# Tuning a helical minibinder against a NUDIX hydrolase

The target is a NUDIX hydrolase: MARSPRTPDPGRRPIPAAIAVVIRAQHVLLVRRANPPDAGRWGFPGGKIDFGESIEQAAQRELLEETGVRGEARQVFTAVDAFDHALSGELRQHFLLVAVLCRYLGGEPAGGDDALDAQWFPLDALDASDLALSHDVARVAREGARLARTPGAITPGGSRPP

The starting binder has 70 residues: MIKLTEEERRELFYYLFYEFYDDYPKKNGISLRELLLSIDDIKEKKRIAREFFREFDAYADKVIAEVESR

Predicted starting complex, target first:
Amino acid sequence: MARSPRTPDPGRRPIPAAIAVVIRAQHVLLVRRANPPDAGRWGFPGGKIDFGESIEQAAQRELLEETGVRGEARQVFTAVDAFDHALSGELRQHFLLVAVLCRYLGGEPAGGDDALDAQWFPLDALDASDLALSHDVARVAREGARLARTPGAITPGGSRPP
Amino acid sequence: MIKLTEEERRELFYYLFYEFYDDYPKKNGISLRELLLSIDDIKEKKRIAREFFREFDAYADKVIAEVESR
């Protein structure tokens, strides 16, 4: 089937979302969700940013809702695109995922809300060819891990509540 | 030697996931999502979810391999 129309649709915009990157003991927390994008694949806990909600608040909220893990947002450090295509090849949704490094505060991960499962993965296992990972997961997880090891790289105000 | 493109493999994976996931309530009388949300015991949640995905992953791998072996 043909891809999206040639003419841009000015009424359609990327959907802003936050993802929580939680690093603990050389592991990263991932969820396996039932909804697009990347349904059935492992990706970061996260979701759409609510109107009036900060990126940090969204990351913390989604982390708790999807996994039962409590985390403290420390740093926004990257953003990635996530594209959801129909079987026809038509682009249905475009997410802008803003990655937030979060410090683990507690909780045993388990699936919740949109996430069917939640699990810690060793960082050195993310390149295994048989893992069903969403795009960019290994790259983003490693960057988050690098930043977690260098606390002085965190920008001013990263620990201050509003 | 026929290989799916990465995009084609991703789309087949999505199709198989939804087929498998939507079949779950037919067999069990409740969707997987609803079942997992109803369970307080974290060990039991994990057991159920991981059993589902082990079965799905095996199914998807088999189908993709059969398509690519043609």
């Amino acid at each position: 089937m043909a891809r999206s129309p040639r003419t841009p649709d000015p009424g359609r915009r990327p959907i802003p979302a936050a993802i929580a990157v939680v690093i603990r003991a050389q592991h990263v927390l991932l969820v396996r969700r039932a909804n697009p994008p990347d349904a059935g694949r492992w990706g970061f806990p996260g979701g759409k940013i609510d109107f009036g909600e900060s990126i940090e608040q969204a990351a913390q909220r989604e982390l708790l809702e999807e996994t039962g893990v409590r985390g403290e947002a420390r740093q926004v450090f990257t953003a990635v695109d996530a594209f959801d295509h129909a079987l026809s090849g038509e682009l249905r949704q475009h997410f802008l995922l803003v990655a937030v490094l979060c410090r683990y505060l507690g909780g045993e991960p388990a699936g919740g809300d949109d996430a069917l499962d939640a699990q810690w993965f060793p960082l050195d296992a993310l390149d295994a060819s048989d893992l069903a990972l969403s795009h960019d997961v290994a790259r983003v997880a490693r960057e988050g891990a690098r930043l977690a090891r260098t606390p002085g790289a965190i920008t001013p105000g990263g620990s201050r509540p509003p | 030697m026929i290989k799916l493109t990465e995009e084609e493999r991703r789309e087949l994976f999505y199709y198989l996931f939804y087929e498998f996931y939507d079949d779950y309530p037919k067999k069990n009388g409740i969707s997987l999502r609803e079942l997992l949300l109803s369970i307080d015991d974290i060990k039991e949640k994990k057991r159920i979810a991981r059993e589902f995905f082990r079965e799905f992953d095996a199914y998807a791998d088999k189908v993709i391999a059969e398509v690519e072996s043609r």

Binder helix 1 lies along the target's Ala34 to Arg41 stretch and reaches its Leu87 and His135. Helices 2 and 3 cover target residues Glu108 to Gln119, with helix 3 also meeting target Arg32. All structures and effects here come from structure prediction, not measurement. Each candidate is built on, and compared with, the best design so far, called the reference.

## 1. A49R

Binder Ala49, in helix 3, rests against target Asp117. Per the model, A49R probably impairs recognition severely, and no reliable binding mode emerges. Arginine beside aspartate sounds attractive, but there is likely too little room here for so long a side chain.

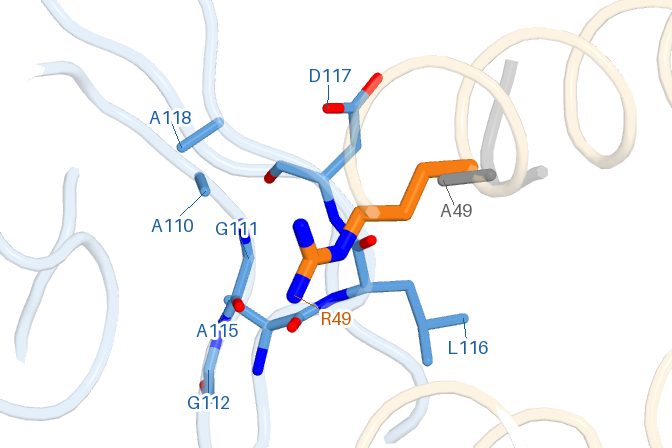
A49R overlaid on the earlier pose, with the old side chain gray, the new one orange, and target residues including Leu116 and Asp117 blue. Throughout, dashed lines are the polar contacts of just the one model drawn; the text follows the consensus of the predictions, so the two can differ.

## 2. F17Y, Y18Q and L37R

Binder Phe17 covers target Ala34, Ala39 and Gly40, while binder Tyr18 meets target Pro36 and Ala39, and binder Leu37 meets target Gly112. The predicted effect of these replacements on binding is unfavorable. The complex becomes uncertain. Each adds polarity at a largely nonpolar contact, a plausible cost, though none can be blamed individually.

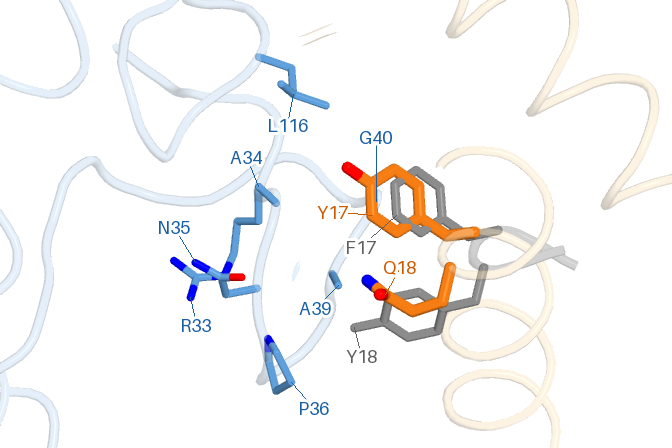
F17Y and Y18Q beside target Ala34, Pro36, Ala39 and Gly40.

## 3. R10E, I42L and A49G

Binder Arg10 forms a salt bridge with target Asp38 and a hydrogen bond with target His135. Binder Ile42 touches target Glu108 and Ala110, and binder Ala49 touches target Asp117. With this set included, the binder is expected to underperform the reference. It cannot be placed reliably. Glutamate may repel target Asp38, and glycine may loosen helix 3.

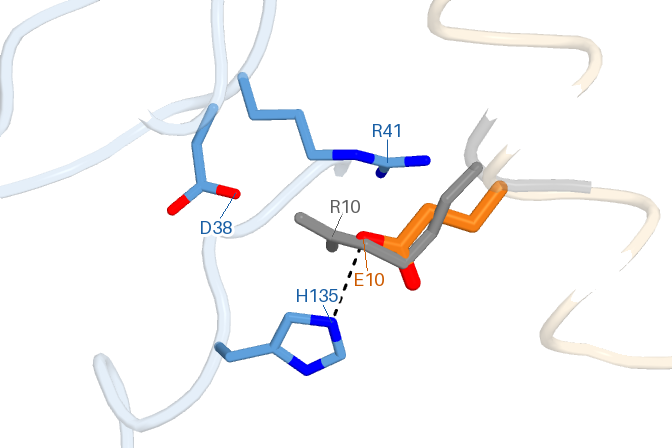
R10E with target Asp38, Arg41 and His135.

## 4. E7Q

Binder Glu7, early in helix 1, has no consistent partner on the target. For the E7Q variant, predicted affinity improves, making it the reference. The new Gln7 only grazes target His85, so contacts do not explain the gain. Shedding a negative charge near a site rich in aspartates might help.

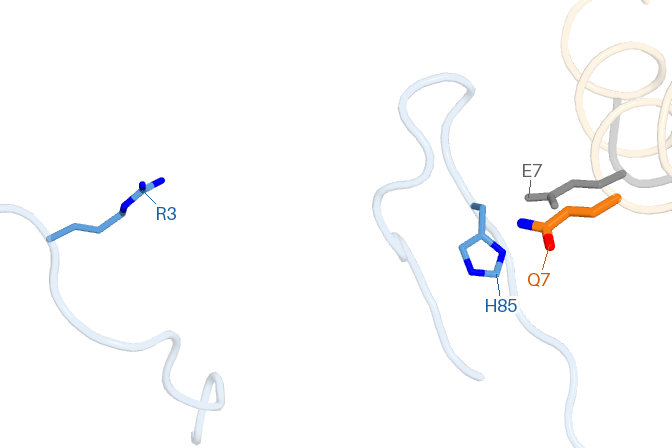
E7Q near target Arg3 and His85.

## 5. Q7Y, R10S and L36R

The binder's Gln7 brushes target His85, its Arg10 pairs with target Asp38, and its Leu36 leans on target Leu116. The model suggests that this trio greatly weakens recognition. No dependable complex results. Losing the salt bridge and putting a charge against leucine are both reasonable suspects, and the tyrosine cannot be excluded.

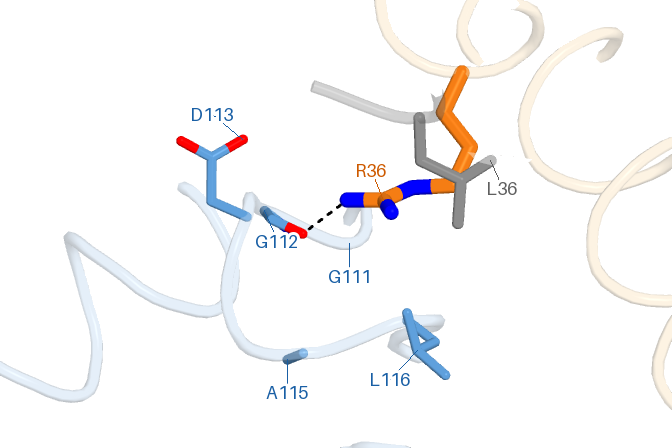
L36R beside target Asp113 and Leu116.

## 6. F53Q

Binder Phe53, in helix 3, lies against target Arg32 and Leu116. The computed effect of F53Q on binding is unfavorable. Glutamine keeps both neighbors and adds hydrogen bonds to target Arg32 and Asp117, but binder Tyr14 and Leu36 lose their packing against target Ala39 and Leu116, respectively. Polar groups give up water to bond at an interface, so the new bonds may not repay the lost hydrophobic surface.

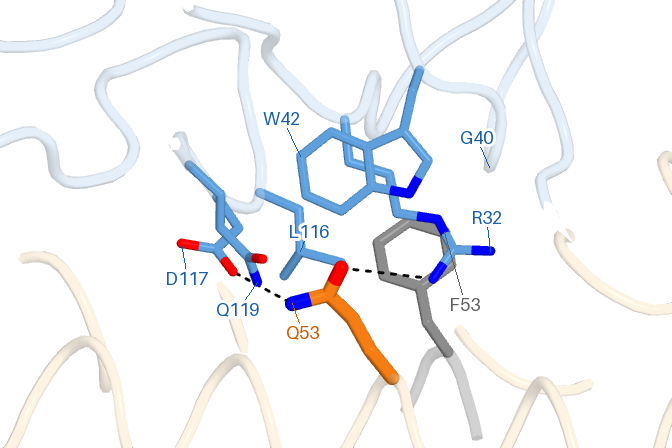
F53Q among target Arg32, Leu116 and Asp117.

## 7. R10Y, E11Q and F13H

Binder Arg10 pairs with target Asp38 but sits near the target's similarly charged Arg41. Binder Glu11 skims target His85 to Leu87, and binder Phe13 touches target Gly40, Arg41 and Ala132. With these replacements, the binder is predicted to outbind the reference, and all three are carried forward.

Binder Tyr10 hydrogen bonds to target Asp38 and nestles against it, Arg41 and His135. On the binder, Gln11 stays peripheral, while His13 retains only the contact with target Arg41. Tyrosine plausibly satisfies the aspartate without repelling the arginine, although the credit belongs to the set.

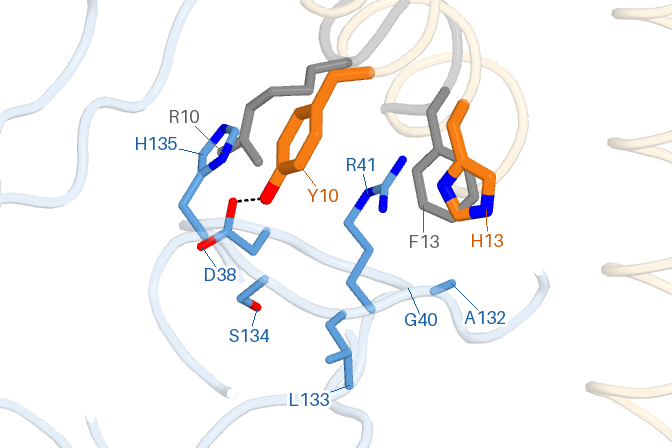
R10Y and F13H with target Asp38, Arg41, Ala132 and His135.

## 8. L36M

Binder Leu36, in helix 2, sits against target Leu116. For the L36M variant, modelled affinity declines. Methionine hardly reaches that leucine, and binder Tyr21 loses it too. Binder Arg33 and Lys45 also give up hydrogen bonds to the target backbone at Asp113 and Gly111. Leucine's branched shape may brace this region better than a flexible chain does.

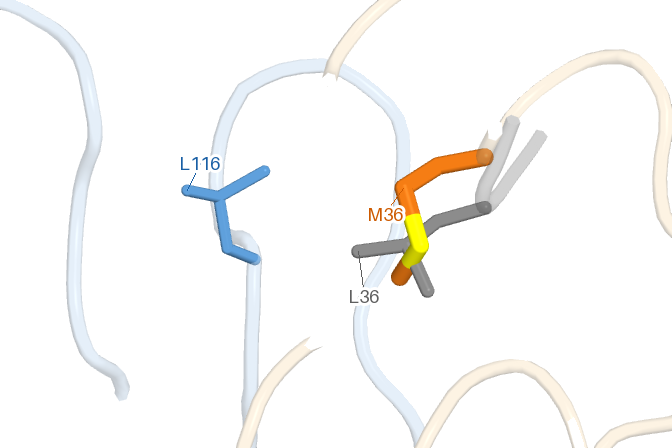
L36M next to target Leu116.

## 9. F17M

The ring of binder Phe17 lies over target Ala34, Ala39 and Gly40. According to the model, F17M probably does major damage to recognition. Methionine reaches the same residues, while binder Tyr10 loses its packing against target Asp38, a small change for so large a drop. A flat ring probably covers these small residues and their backbone more fully.

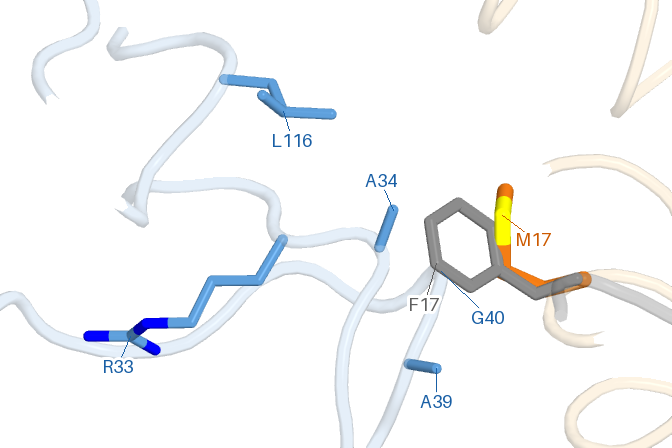
F17M over target Ala34, Ala39 and Gly40.

## 10. L37R, F53L and D57K

Binder Leu37 touches target Gly112, binder Phe53 touches target Arg32 and Leu116, and binder Asp57 forms a salt bridge with that arginine. The predicted effect of the combination is strongly unfavorable. On the binder, Arg37 finds no stable partner, Leu53 keeps the old neighbors, and Lys57 merely brushes target Asp130. Reversing the charge opposite target Arg32 is a likely cause, though it is not isolated here.

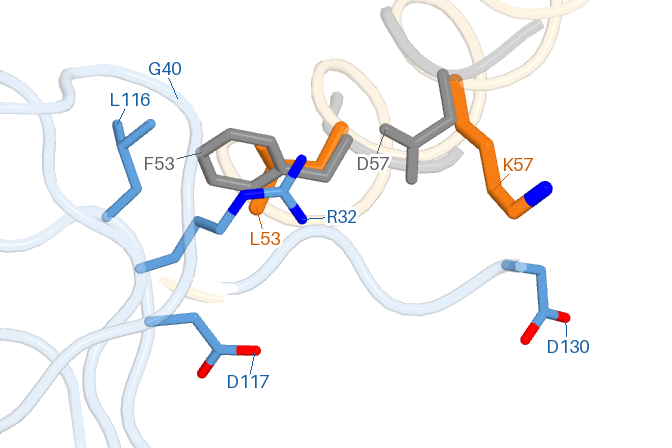
F53L and D57K with target Arg32, Leu116 and Asp130.

## 11. Y18G, K45A and F56Y

Binder Tyr18 rests on target Ala39, binder Lys45 hydrogen bonds to the backbone of target Gly111, and binder Phe56 skims target Arg32 and Gly40. Carrying these replacements, the binder is expected to fall far behind the reference. Its placement becomes unreliable. Glycine and alanine strip away contacting side chains on separate helices, and glycine may also destabilize helix 1.

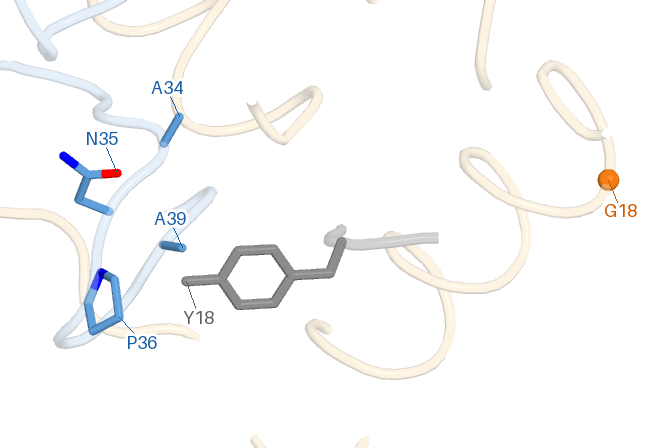
Y18G overlaid on the earlier pose, near target Pro36 and Ala39.

## 12. Y14E, R50H and F53L

Binder Tyr14 lies against target Asp38 and Ala39 and hydrogen bonds to target Asp84 and Arg92. Binder Arg50 only grazes target Asp117 and Gln119, while binder Phe53 meets target Arg32 and Leu116. For this variant, predicted affinity improves, and it becomes the reference.

Binder Glu14 hydrogen bonds to the backbone of target Asp38 and Ala39, despite the nearby negative charges of target Asp38 and Asp84. Binder His50 bonds to target Asp117 and Gln119, and binder Leu53 stays against target Arg32. Binder Lys46 also gains a salt bridge to target Asp117. The new polar network may outweigh the repulsion, but the individual contributions are unresolved.

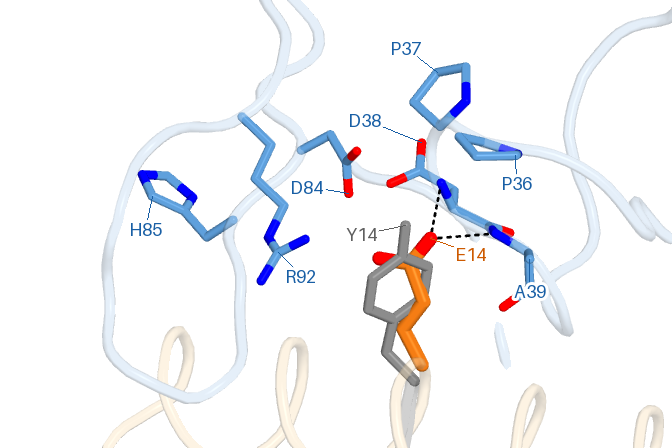
Y14E among target Asp38, Ala39, Asp84 and Arg92.

## 13. Y10R, E14N and Y18M

Binder Tyr10 contacts target Asp38, Arg41, Ser134 and His135. Binder Glu14 holds the target backbone at Asp38 and Ala39, and binder Tyr18 covers target Pro36 and Ala39. Per the model, these replacements probably leave recognition about the same, so the reference stays.

Binder Arg10 restores the salt bridge to target Asp38, and binder Asn14 keeps the backbone bonds while also bonding to target Asp84. Binder Met18 covers the same residues as tyrosine. Each replacement seems able to do a similar job, although gains and losses could be cancelling.

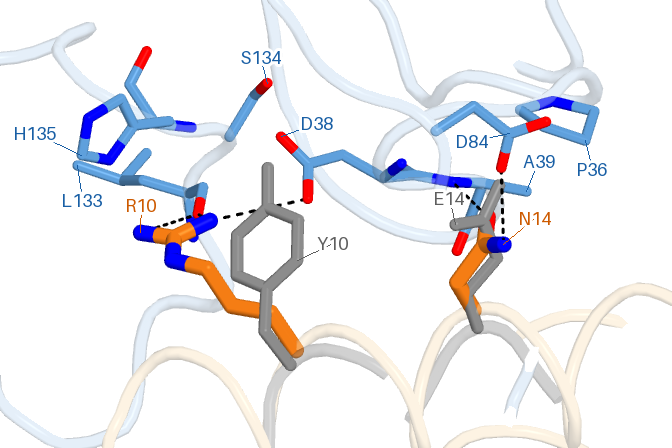
Y10R and E14N with target Asp38, Ala39, Asp84 and His135.

## 14. Y15L, K45Q and A49F

Binder Tyr15 leans on target Leu87, binder Lys45 bonds to the backbone of target Gly111, and binder Ala49 now lightly touches target Leu116. The computed effect on binding is very unfavorable, and no convincing complex forms. Crowding by phenylalanine would fit the A49R result, but the other replacements may also remove useful contacts.

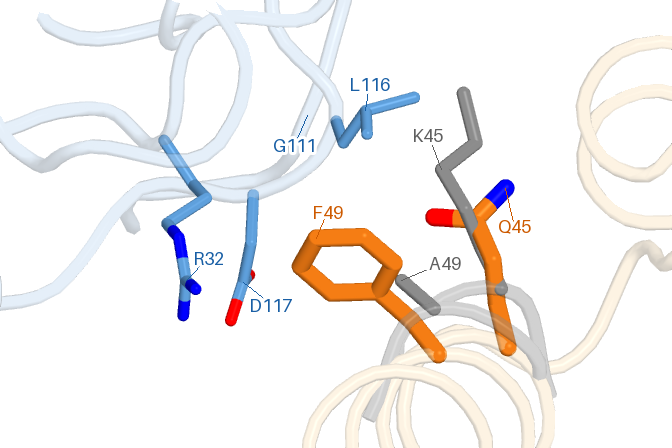
A49F and K45Q near target Gly111, Leu116 and Asp117.

## 15. D57G

Binder Asp57, in helix 3, pairs with target Arg32. As long as D57G is included, the binder is predicted to trail the reference by a wide margin. Glycine makes no lasting contact, and the remaining contacts are unchanged. This points to the salt bridge, in line with the candidate containing D57K, though glycine may weaken the helix as well.

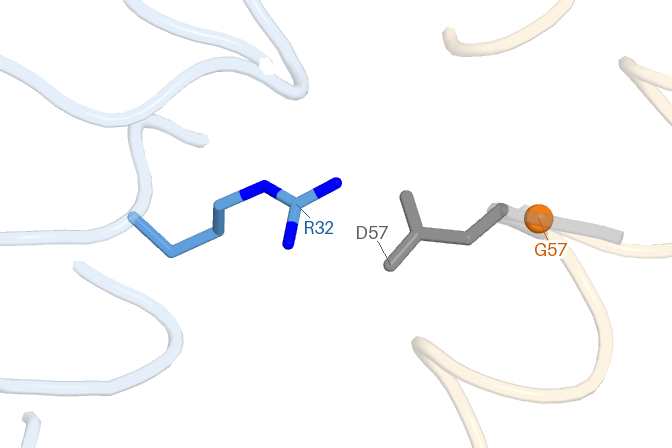
D57G opposite target Arg32.

## 16. L53K

Binder Leu53 lies alongside target Arg32. For the L53K variant, predicted affinity falls sharply. Lysine still touches that arginine and reaches target Trp42, while binder Phe52 loses target Leu116 and binder Gln11 loses its packing against target His85. A positive charge beside arginine is probably costly, and together with F53Q this suggests that the position prefers a nonpolar side chain.

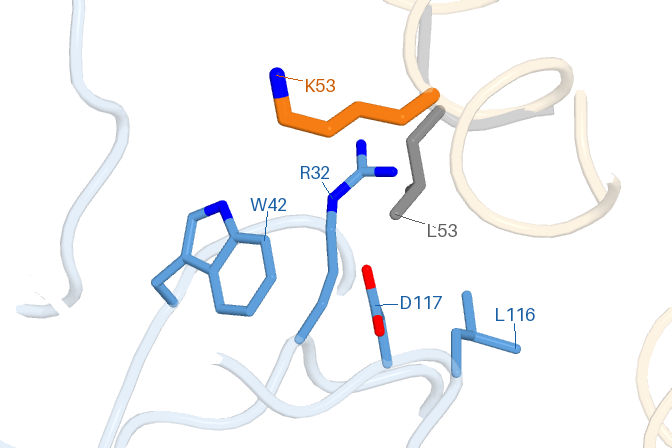
L53K beside target Arg32 and Trp42.

## 17. R9Y, L12K and E14W

Binder Arg9 and Leu12 make glancing contact with target Arg41 and Leu87, respectively, while binder Glu14 bonds to the target backbone at Asp38 and Ala39. The model indicates that this set probably harms recognition badly.

Binder Tyr9 and Lys12 remain marginal. Binder Trp14 rests against target Ala39 and Arg92 without the backbone bonds, and binder Tyr10 loses its hydrogen bonds to target Asp38 and His135. The bulky indole may disrupt this polar cluster, and contacts gained elsewhere apparently do not compensate.

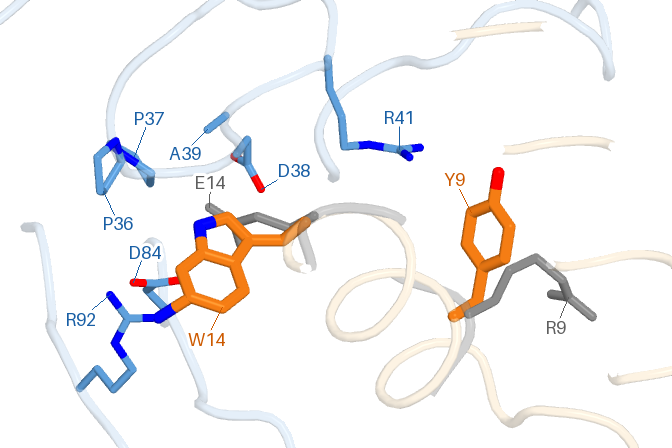
E14W and R9Y with target Asp38, Ala39, Arg41 and Arg92.

## The resulting design and what the target favors

The best design is candidate 12: MIKLTEQERYQLHEYLFYEFYDDYPKKNGISLRELLLSIDDIKEKKRIAHEFLREFDAYADKVIAEVESR

It carries E7Q, R10Y, E11Q, F13H, Y14E, R50H and F53L. Its interface is confidently modelled, and its predicted binding is far better than that of the starting design.

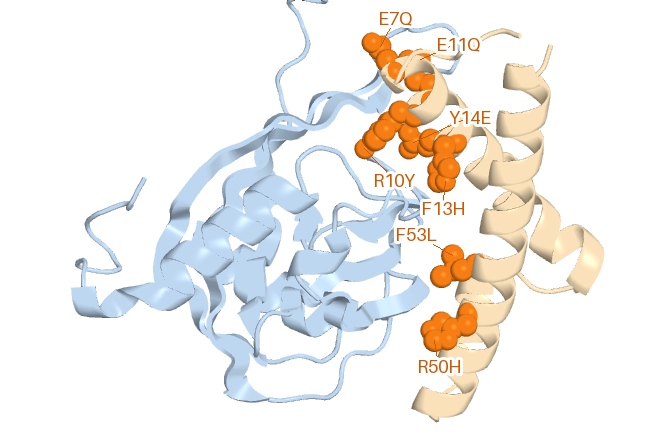
The final complex, with the target pale blue, the binder pale orange, and side chains that differ from the start as orange spheres.

On binder helix 1, the predictions favor phenylalanine at 17, covering target Ala34, Ala39 and Gly40. They also support tyrosine or arginine at 10 to engage target Asp38, and glutamate or asparagine at 14 to bond to the nearby backbone, although that evidence comes from combined replacements. Glutamine is preferred to glutamate at 7.

On helices 2 and 3, they favor leucine at 36 against target Leu116, alanine at 49, a nonpolar leucine or phenylalanine at 53, and aspartate at 57 to pair with target Arg32. Binder Lys46 and His50 supply polar partners for target Asp117, though neither is tested alone.

The predictions argue against bulk at binder position 49, methionine at 17 or 36, polar or positive side chains at 53, and loss of the acid at 57. Tryptophan at 14 and glycine within the contacting helices also look risky.